# Fitting a nanobody to a charged helical face of a putative flagellar repressor

A surface rich in lysine and arginine is an awkward thing to bind: the side chains are long, flexible and well hydrated, and a binder has to compensate for the water it displaces. This site, on a putative repressor of flagellae from Gammaproteobacteria, also has glutamates scattered among its positive charges.

Target sequence: MTIGENIKLKRKSLGMTRSELIDRSGVSTAQLSRMERGEQNNPNLETLVAISTALNTSIDEIVFGEQSTSSIYLSKTIDTLPIDKKTFIKEVIKMAVMISSSENLENGLKEKKKQG

Starting nanobody: QVQLQESGGGLVQAGGSLRLSCAASGSTFSDSDLGWYRQAPGKQRELLASIFSSGSTYYADSVKDRFTISRDNAKNTVYLQINSLKPEDTAVYYCNSEYVDRNYELYDYWGQGTQVTVSS

Numbering runs sequentially along each chain, without an antibody scheme. All structures and outcomes here are computed predictions, untested by experiment. Each variant is built from and compared with the parent, meaning the best design so far.

## Glu98 to Gln, Glu105 to Tyr

After Glu98 to Gln and Glu105 to Tyr, the binder shows a large predicted loss in affinity. In the parent's CDR3, Glu98 forms salt bridges with target Arg11 and Lys12, while Glu105 has no consistent contact. The variant cannot be placed reliably, so losing the charge at 98 is only the likelier explanation.

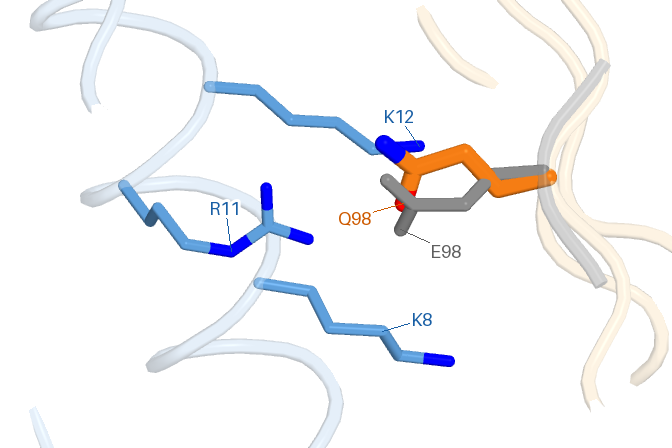
Glu98 (gray) to Gln (orange), overlaid on the parent's pose, with target Lys8, Arg11 and Lys12 in blue. Dashes in these pictures mark polar contacts in a single prediction; the text goes by what most predictions agree on, which may be fewer bonds.

## Phe52 to Asn, Ser56 to Gly, Tyr104 to Ser

The variant with Phe52 to Asn, Ser56 to Gly and Tyr104 to Ser badly underperforms the parent in predicted binding. In CDR2, Phe52 lies against target Met1, Glu5 and Lys8, and Ser56 hydrogen-bonds to Glu5. In CDR3, Tyr104 covers target Ala30, Ser33, Arg34 and Arg37. The smaller replacements probably strip both patches, and no dependable pose emerges.

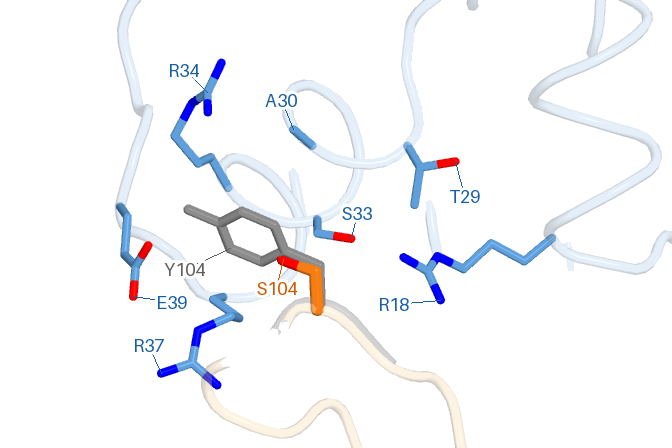
Tyr104 to Ser, overlaid on the parent's pose, with target Ala30, Ser33, Arg34 and Arg37.

## Phe52 to Ser, Tyr58 to Leu, Asp101 to Ala

With Phe52 to Ser, Tyr58 to Leu and Asp101 to Ala introduced, predicted affinity falls. Ser52 loses the ring's contacts, Leu58 in CDR2 keeps target Leu9 but not Gln67, and Ala101 in CDR3 lacks the backbone hydrogen bond to target Arg37. The binder also shifts, which makes blame hard to assign.

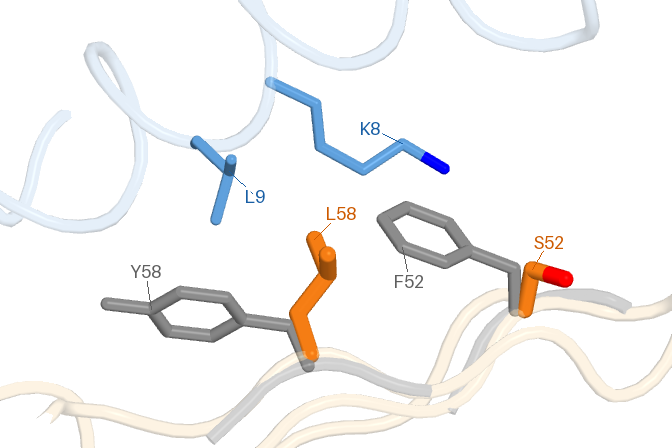
Tyr58 to Leu and Phe52 to Ser near target Lys8 and Leu9, with the parent overlaid on the new pose.

## Ser56 to Asn, Leu106 to Asn

Against the parent, the variant with Ser56 to Asn and Leu106 to Asn wins on predicted affinity. Asn56 keeps serine's contact with target Met1 and hydrogen bond to Glu5, and now also packs against Glu5, plausibly because the amide reaches farther. Asn106 in CDR3 rests on target Arg18 as leucine does. Elsewhere, binder Asp108 gains a salt bridge to target Lys12, while Tyr104 loses its backbone hydrogen bond to target Arg18. Either replacement could be responsible, and both carry forward.

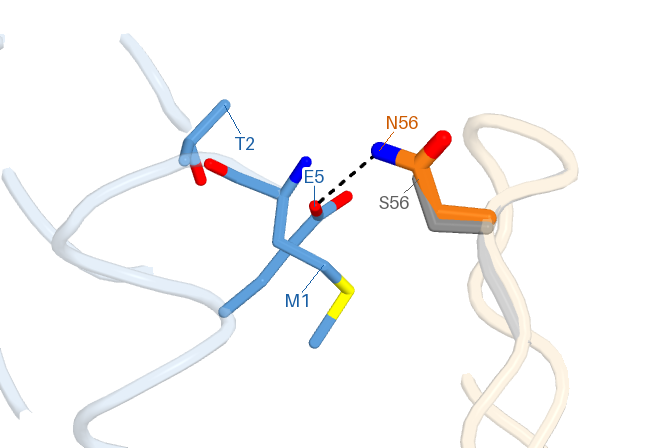
Ser56 to Asn, with target Met1, Thr2 and Glu5.

## Ser54 to Ile, Arg102 to Phe

For Ser54 to Ile with Arg102 to Phe, the prediction is a large setback. Ser54 in CDR2 hydrogen-bonds to target Glu5, whereas Arg102 in CDR3 only grazes target Arg37. Putting a branched hydrocarbon beside a carboxylate is a plausible cause, though there is no trustworthy pose to confirm it.

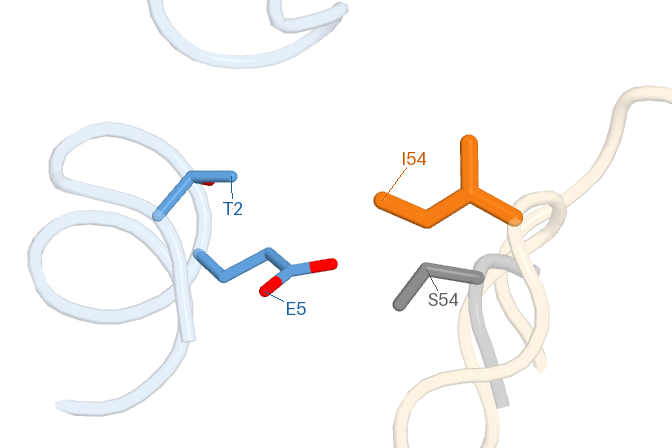
Ser54 to Ile, with target Thr2 and Glu5.

## Glu98 to Gln, Arg102 to Asp

After Glu98 to Gln and Arg102 to Asp, the binder shows a large loss in modelled affinity. Gln98 hydrogen-bonds to target Lys12 and Glu36, but a neutral amide cannot keep the salt bridges to Arg11 and Lys12. Asp102 gains a salt bridge to target Arg37 without rescuing the variant, which suggests that the location of a negative charge matters.

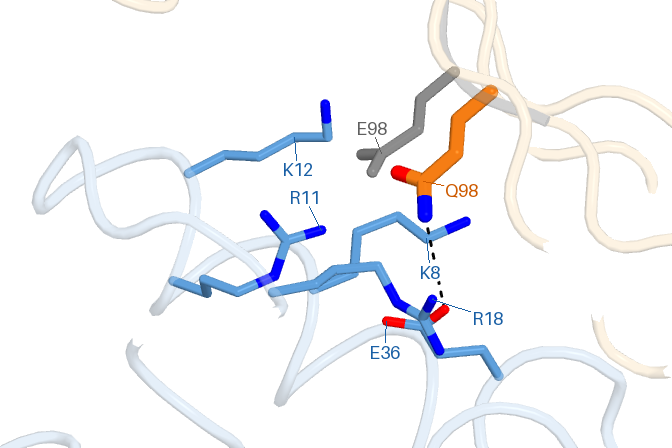
Glu98 to Gln, with target Lys8, Arg11, Lys12 and Glu36.

## Phe52 to Tyr, Tyr104 to Gly

The variant with Phe52 to Tyr and Tyr104 to Gly underperforms the parent in computed binding. Tyr52 preserves the ring's packing and adds a hydrogen bond to the backbone of target Glu5. Gly104 gives up the packing across target Ala30, Ser33, Arg34 and Arg37, so it is the stronger suspect.

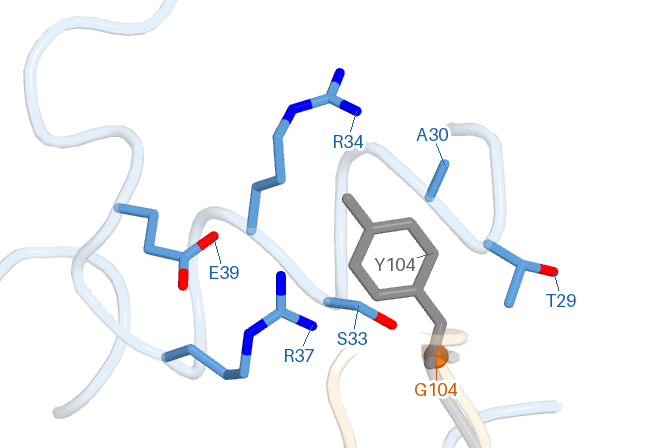
Tyr104 to Gly, with target Ala30, Ser33, Arg34 and Arg37.

## Tyr99 to Arg, Val100 to Asp, Arg102 to Pro

With Tyr99 to Arg, Val100 to Asp and Arg102 to Pro introduced in CDR3, predicted affinity rises. Val100 sits against target Arg18, Ser33 and Arg37, with a backbone hydrogen bond to Arg37. Asp100 instead forms a salt bridge to Arg18 and a hydrogen bond to Ser33, apparently a better match for such polar surroundings. Neither Arg99 nor Pro102 holds a steady contact, though proline may restrain the loop. All three carry forward.

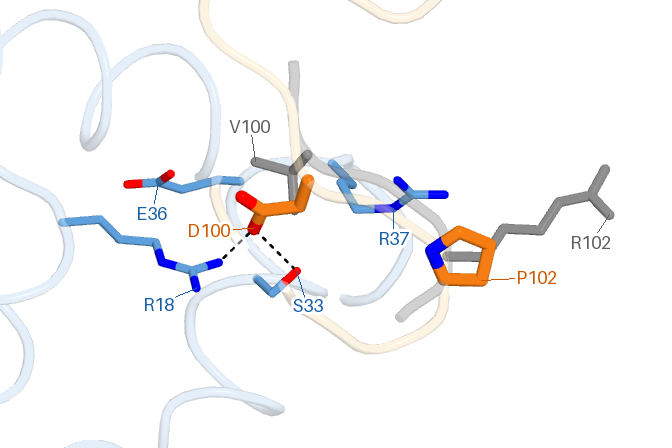
Val100 to Asp and Arg102 to Pro, with target Arg18, Ser33, Glu36 and Arg37.

## Thr28 to Asn, Tyr58 to Lys

Against the parent, the variant with Thr28 to Asn and Tyr58 to Lys wins on expected affinity. Position 28 in CDR1 has no lasting contact before or after. Lys58 still leans on target Leu9, presumably through its methylene groups, but loses Gln67. Elsewhere, binder Leu47 gains packing against target Lys12, and Asp100 against target Arg18, although Asp100 also nears the like charge of target Glu36. These contacts do not clearly explain the gain. Both replacements join the parent.

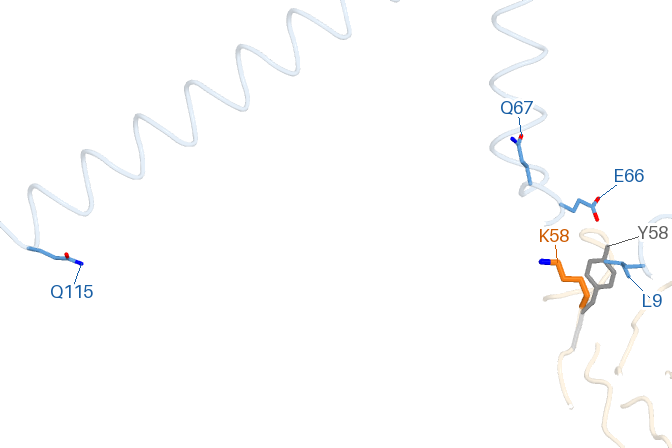
Tyr58 to Lys, with target Leu9, Glu66 and Gln67.

## Tyr104 to Phe, Asp108 to Asn

Tyr104 to Phe with Asp108 to Asn amounts to a predicted setback. Phe104 keeps the ring packing but, lacking a hydroxyl, loses the parent's hydrogen bond to target Arg34. Asn108 in CDR3 loses the salt bridge to target Lys12, and binder Asn96 lets go of that lysine too. Any of these polar losses could matter.

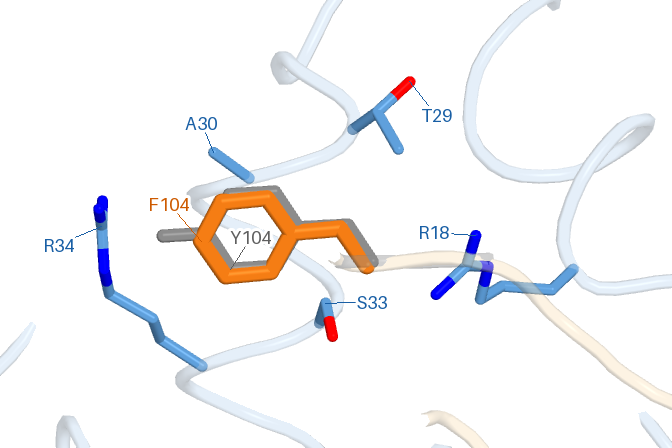
Tyr104 to Phe, with target Arg18, Ala30, Ser33 and Arg34.

## Asp33 to Tyr, Asn106 to Ala

After Asp33 to Tyr and Asn106 to Ala, the binder is predicted to lose affinity. Tyr33 in CDR1 lies against target Lys8 and Lys12 but gives up aspartate's salt bridge to Lys8. Ala106 still touches target Arg18. The added aromatic surface seemingly fails to repay the lost charge pair.

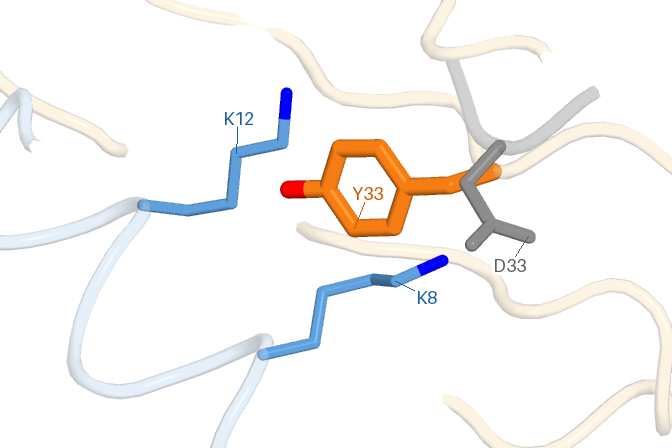
Asp33 to Tyr, with target Lys8 and Lys12.

## Lys58 to Tyr, Asp100 to Val, Asn106 to Leu

The variant with Lys58 to Tyr, Asp100 to Val and Asn106 to Leu, all returns to starting residues, falls far short of the parent in predicted binding. Tyr58 keeps target Leu9, and Leu106 touches target Thr29 as well as Arg18. Val100 recovers its backbone hydrogen bond to target Arg37 but forfeits the Arg18 salt bridge and Ser33 hydrogen bond, a plausible part of the cost.

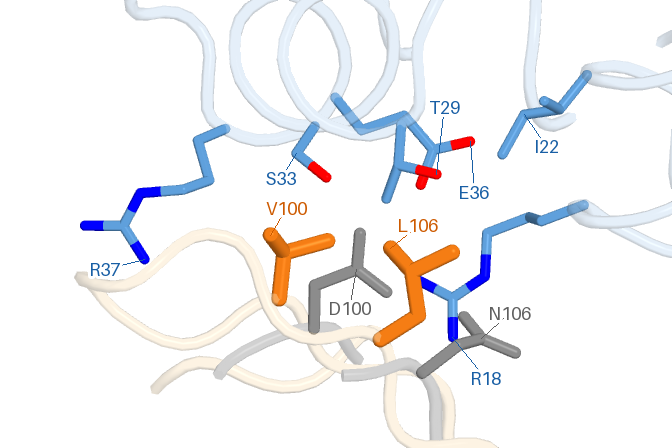
Asp100 to Val and Asn106 to Leu, with target Arg18, Thr29, Ser33 and Arg37.

## Phe52 to Leu, Asp100 to Gly, Tyr104 to Asn

With Phe52 to Leu, Asp100 to Gly and Tyr104 to Asn introduced, computed affinity falls sharply. Leu52 holds target Glu5 and Leu9 but loses Met1 and Lys8, while Gly100 and Asn104 merely brush the target. A new salt bridge from binder Lys58 to target Glu66 appears too little to compensate.

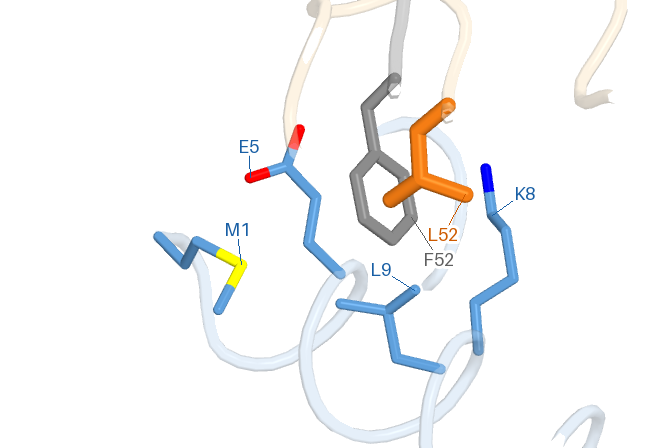
Phe52 to Leu, with target Met1, Glu5, Lys8 and Leu9.

## Glu98 to Asp, Pro102 to Tyr

Against the parent, the variant with Glu98 to Asp and Pro102 to Tyr roughly ties on predicted affinity. Asp98 retains the salt bridges to target Arg11 and Lys12 and adds Lys8, while Tyr102 finds no stable partner. Charge seems to matter more than length at 98. The parent stays unchanged.

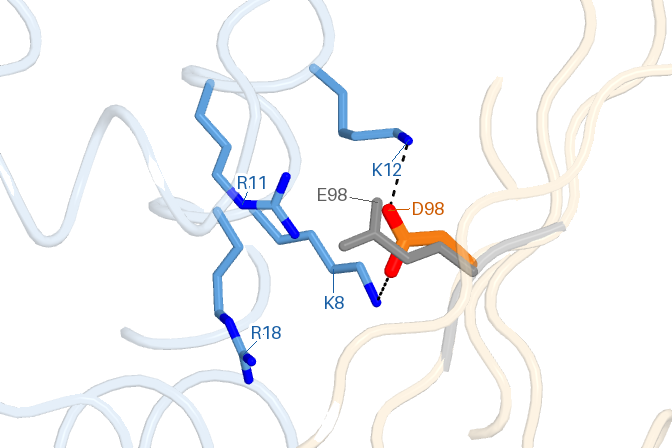
Glu98 to Asp, with target Lys8, Arg11 and Lys12.

## Ser54 to Glu, Asp100 to Ser

For Ser54 to Glu with Asp100 to Ser, the computed result is a large setback. The binder adopts a different pose, where Glu54 pairs with target Arg37 in place of serine's bond to Glu5, and Ser100 hardly reaches target Arg18. Repulsion from Glu5 and loss of the Arg18 salt bridge may both contribute.

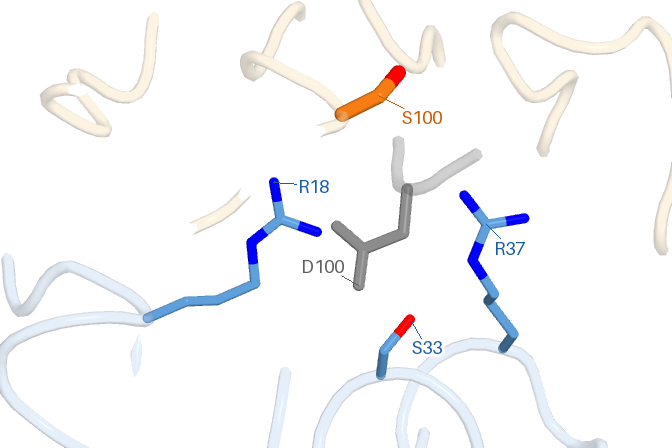
Asp100 to Ser, with target Arg18, Ser33 and Arg37.

## Phe52 to Leu, Glu98 to Leu, Tyr104 to Val

After Phe52 to Leu, Glu98 to Leu and Tyr104 to Val, the binder shows a steep drop in predicted affinity. The parent's two rings cover the target patches around Glu5 and Ser33, and its Glu98 pairs with target Arg11 and Lys12. Aliphatic side chains offer neither those broad faces nor the charge, which probably explains the result, although the variant's pose is too uncertain to read contacts from.

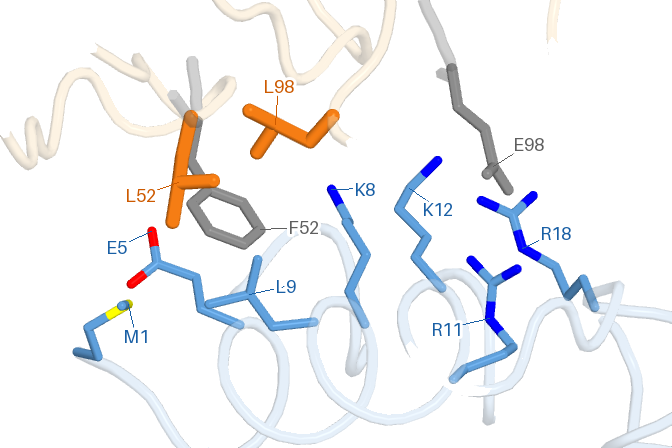
Phe52 to Leu and Glu98 to Leu, with target Met1, Glu5, Lys8, Leu9, Arg11 and Lys12.

## Asn96 to Asp, Arg99 to Phe

The variant with Asn96 to Asp and Arg99 to Phe roughly parallels the parent in predicted binding. In CDR3, Asp96 turns a hydrogen bond with target Lys12 into a salt bridge, and Phe99 makes no consistent contact. Binder Glu98 and Asp108 already pair with that lysine, so another acid may add little. Neither replacement is kept.

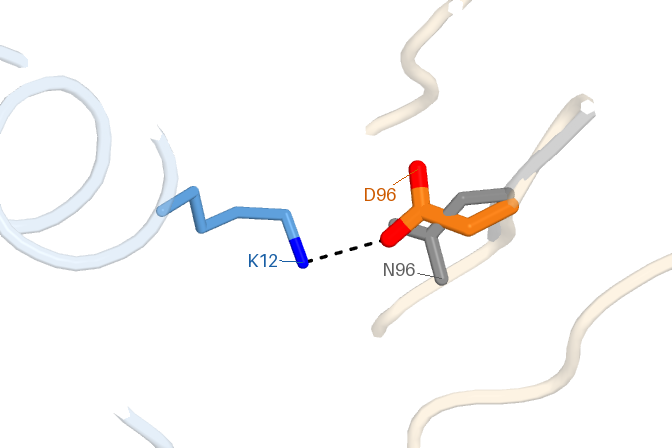
Asn96 to Asp, with target Lys12.

## Glu98 to Tyr, Tyr104 to Asn

With Glu98 to Tyr and Tyr104 to Asn introduced, modelled affinity falls a long way. Tyr98 rests on target Lys8 and Lys12 and hydrogen-bonds to Glu36, but the salt bridges to Arg11 and Lys12 are gone. Asn104 only skims target Arg18, abandoning Ala30, Ser33 and Arg34. Both losses probably count, and the parent stands.

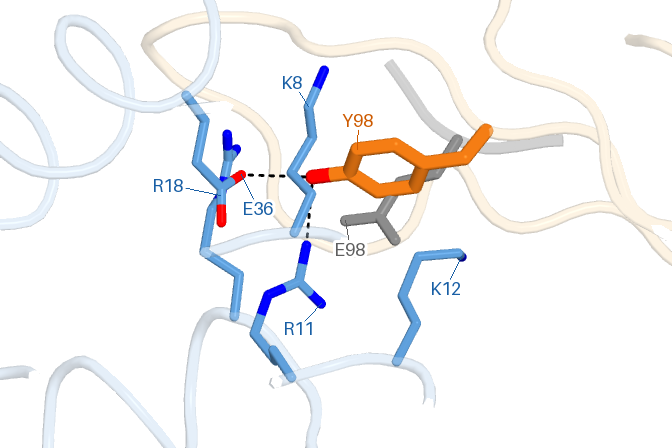
Glu98 to Tyr, with target Lys8, Arg11, Lys12 and Glu36.

## The overall best design

The best design is the variant that adds Thr28 to Asn and Tyr58 to Lys, and it inherits Ser56 to Asn, Tyr99 to Arg, Val100 to Asp, Arg102 to Pro and Leu106 to Asn. It is predicted to bind far better than the starting nanobody, with a confidently modelled interface.

Final nanobody: QVQLQESGGGLVQAGGSLRLSCAASGSNFSDSDLGWYRQAPGKQRELLASIFSSGNTKYADSVKDRFTISRDNAKNTVYLQINSLKPEDTAVYYCNSERDDPNYENYDYWGQGTQVTVSS

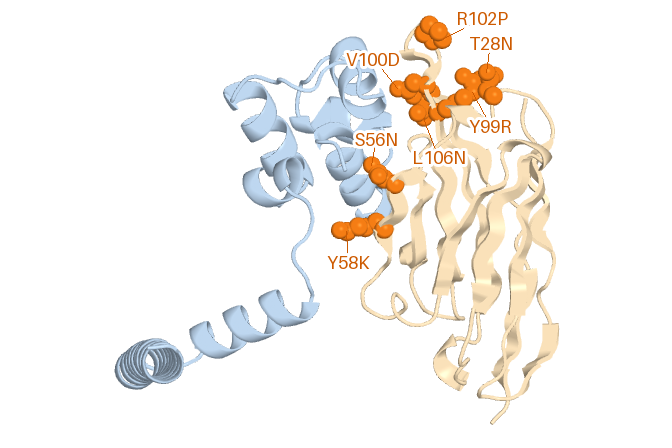
The whole final complex, with the target in pale blue, the binder in pale orange and side chains that differ from the start as orange spheres.

## What this target wants from a binder

Every variant combines replacements, so the role of any one position is an inference. The predictions favor carboxylates set directly against the target's positive charges: binder Asp33 at target Lys8, Glu or Asp at 98 against target Arg11 and Lys12, Asp100 at target Arg18, and Asp108 at target Lys12. They also favor two aromatic anchors on the binder, a ring at 52 across target Met1, Glu5, Lys8 and Leu9, and Tyr104 against target Ala30, Ser33 and Arg34. Small, neutral hydrogen-bond donors, Ser54 and Asn56, suit target Glu5, while binder positions 99 and 102 look more permissive.

The changes to avoid, as modelled, are removing the charge at 98 or 100, shrinking either ring, and putting a hydrocarbon or an acid at 54. A new salt bridge elsewhere should not be expected to make up for losing these contacts.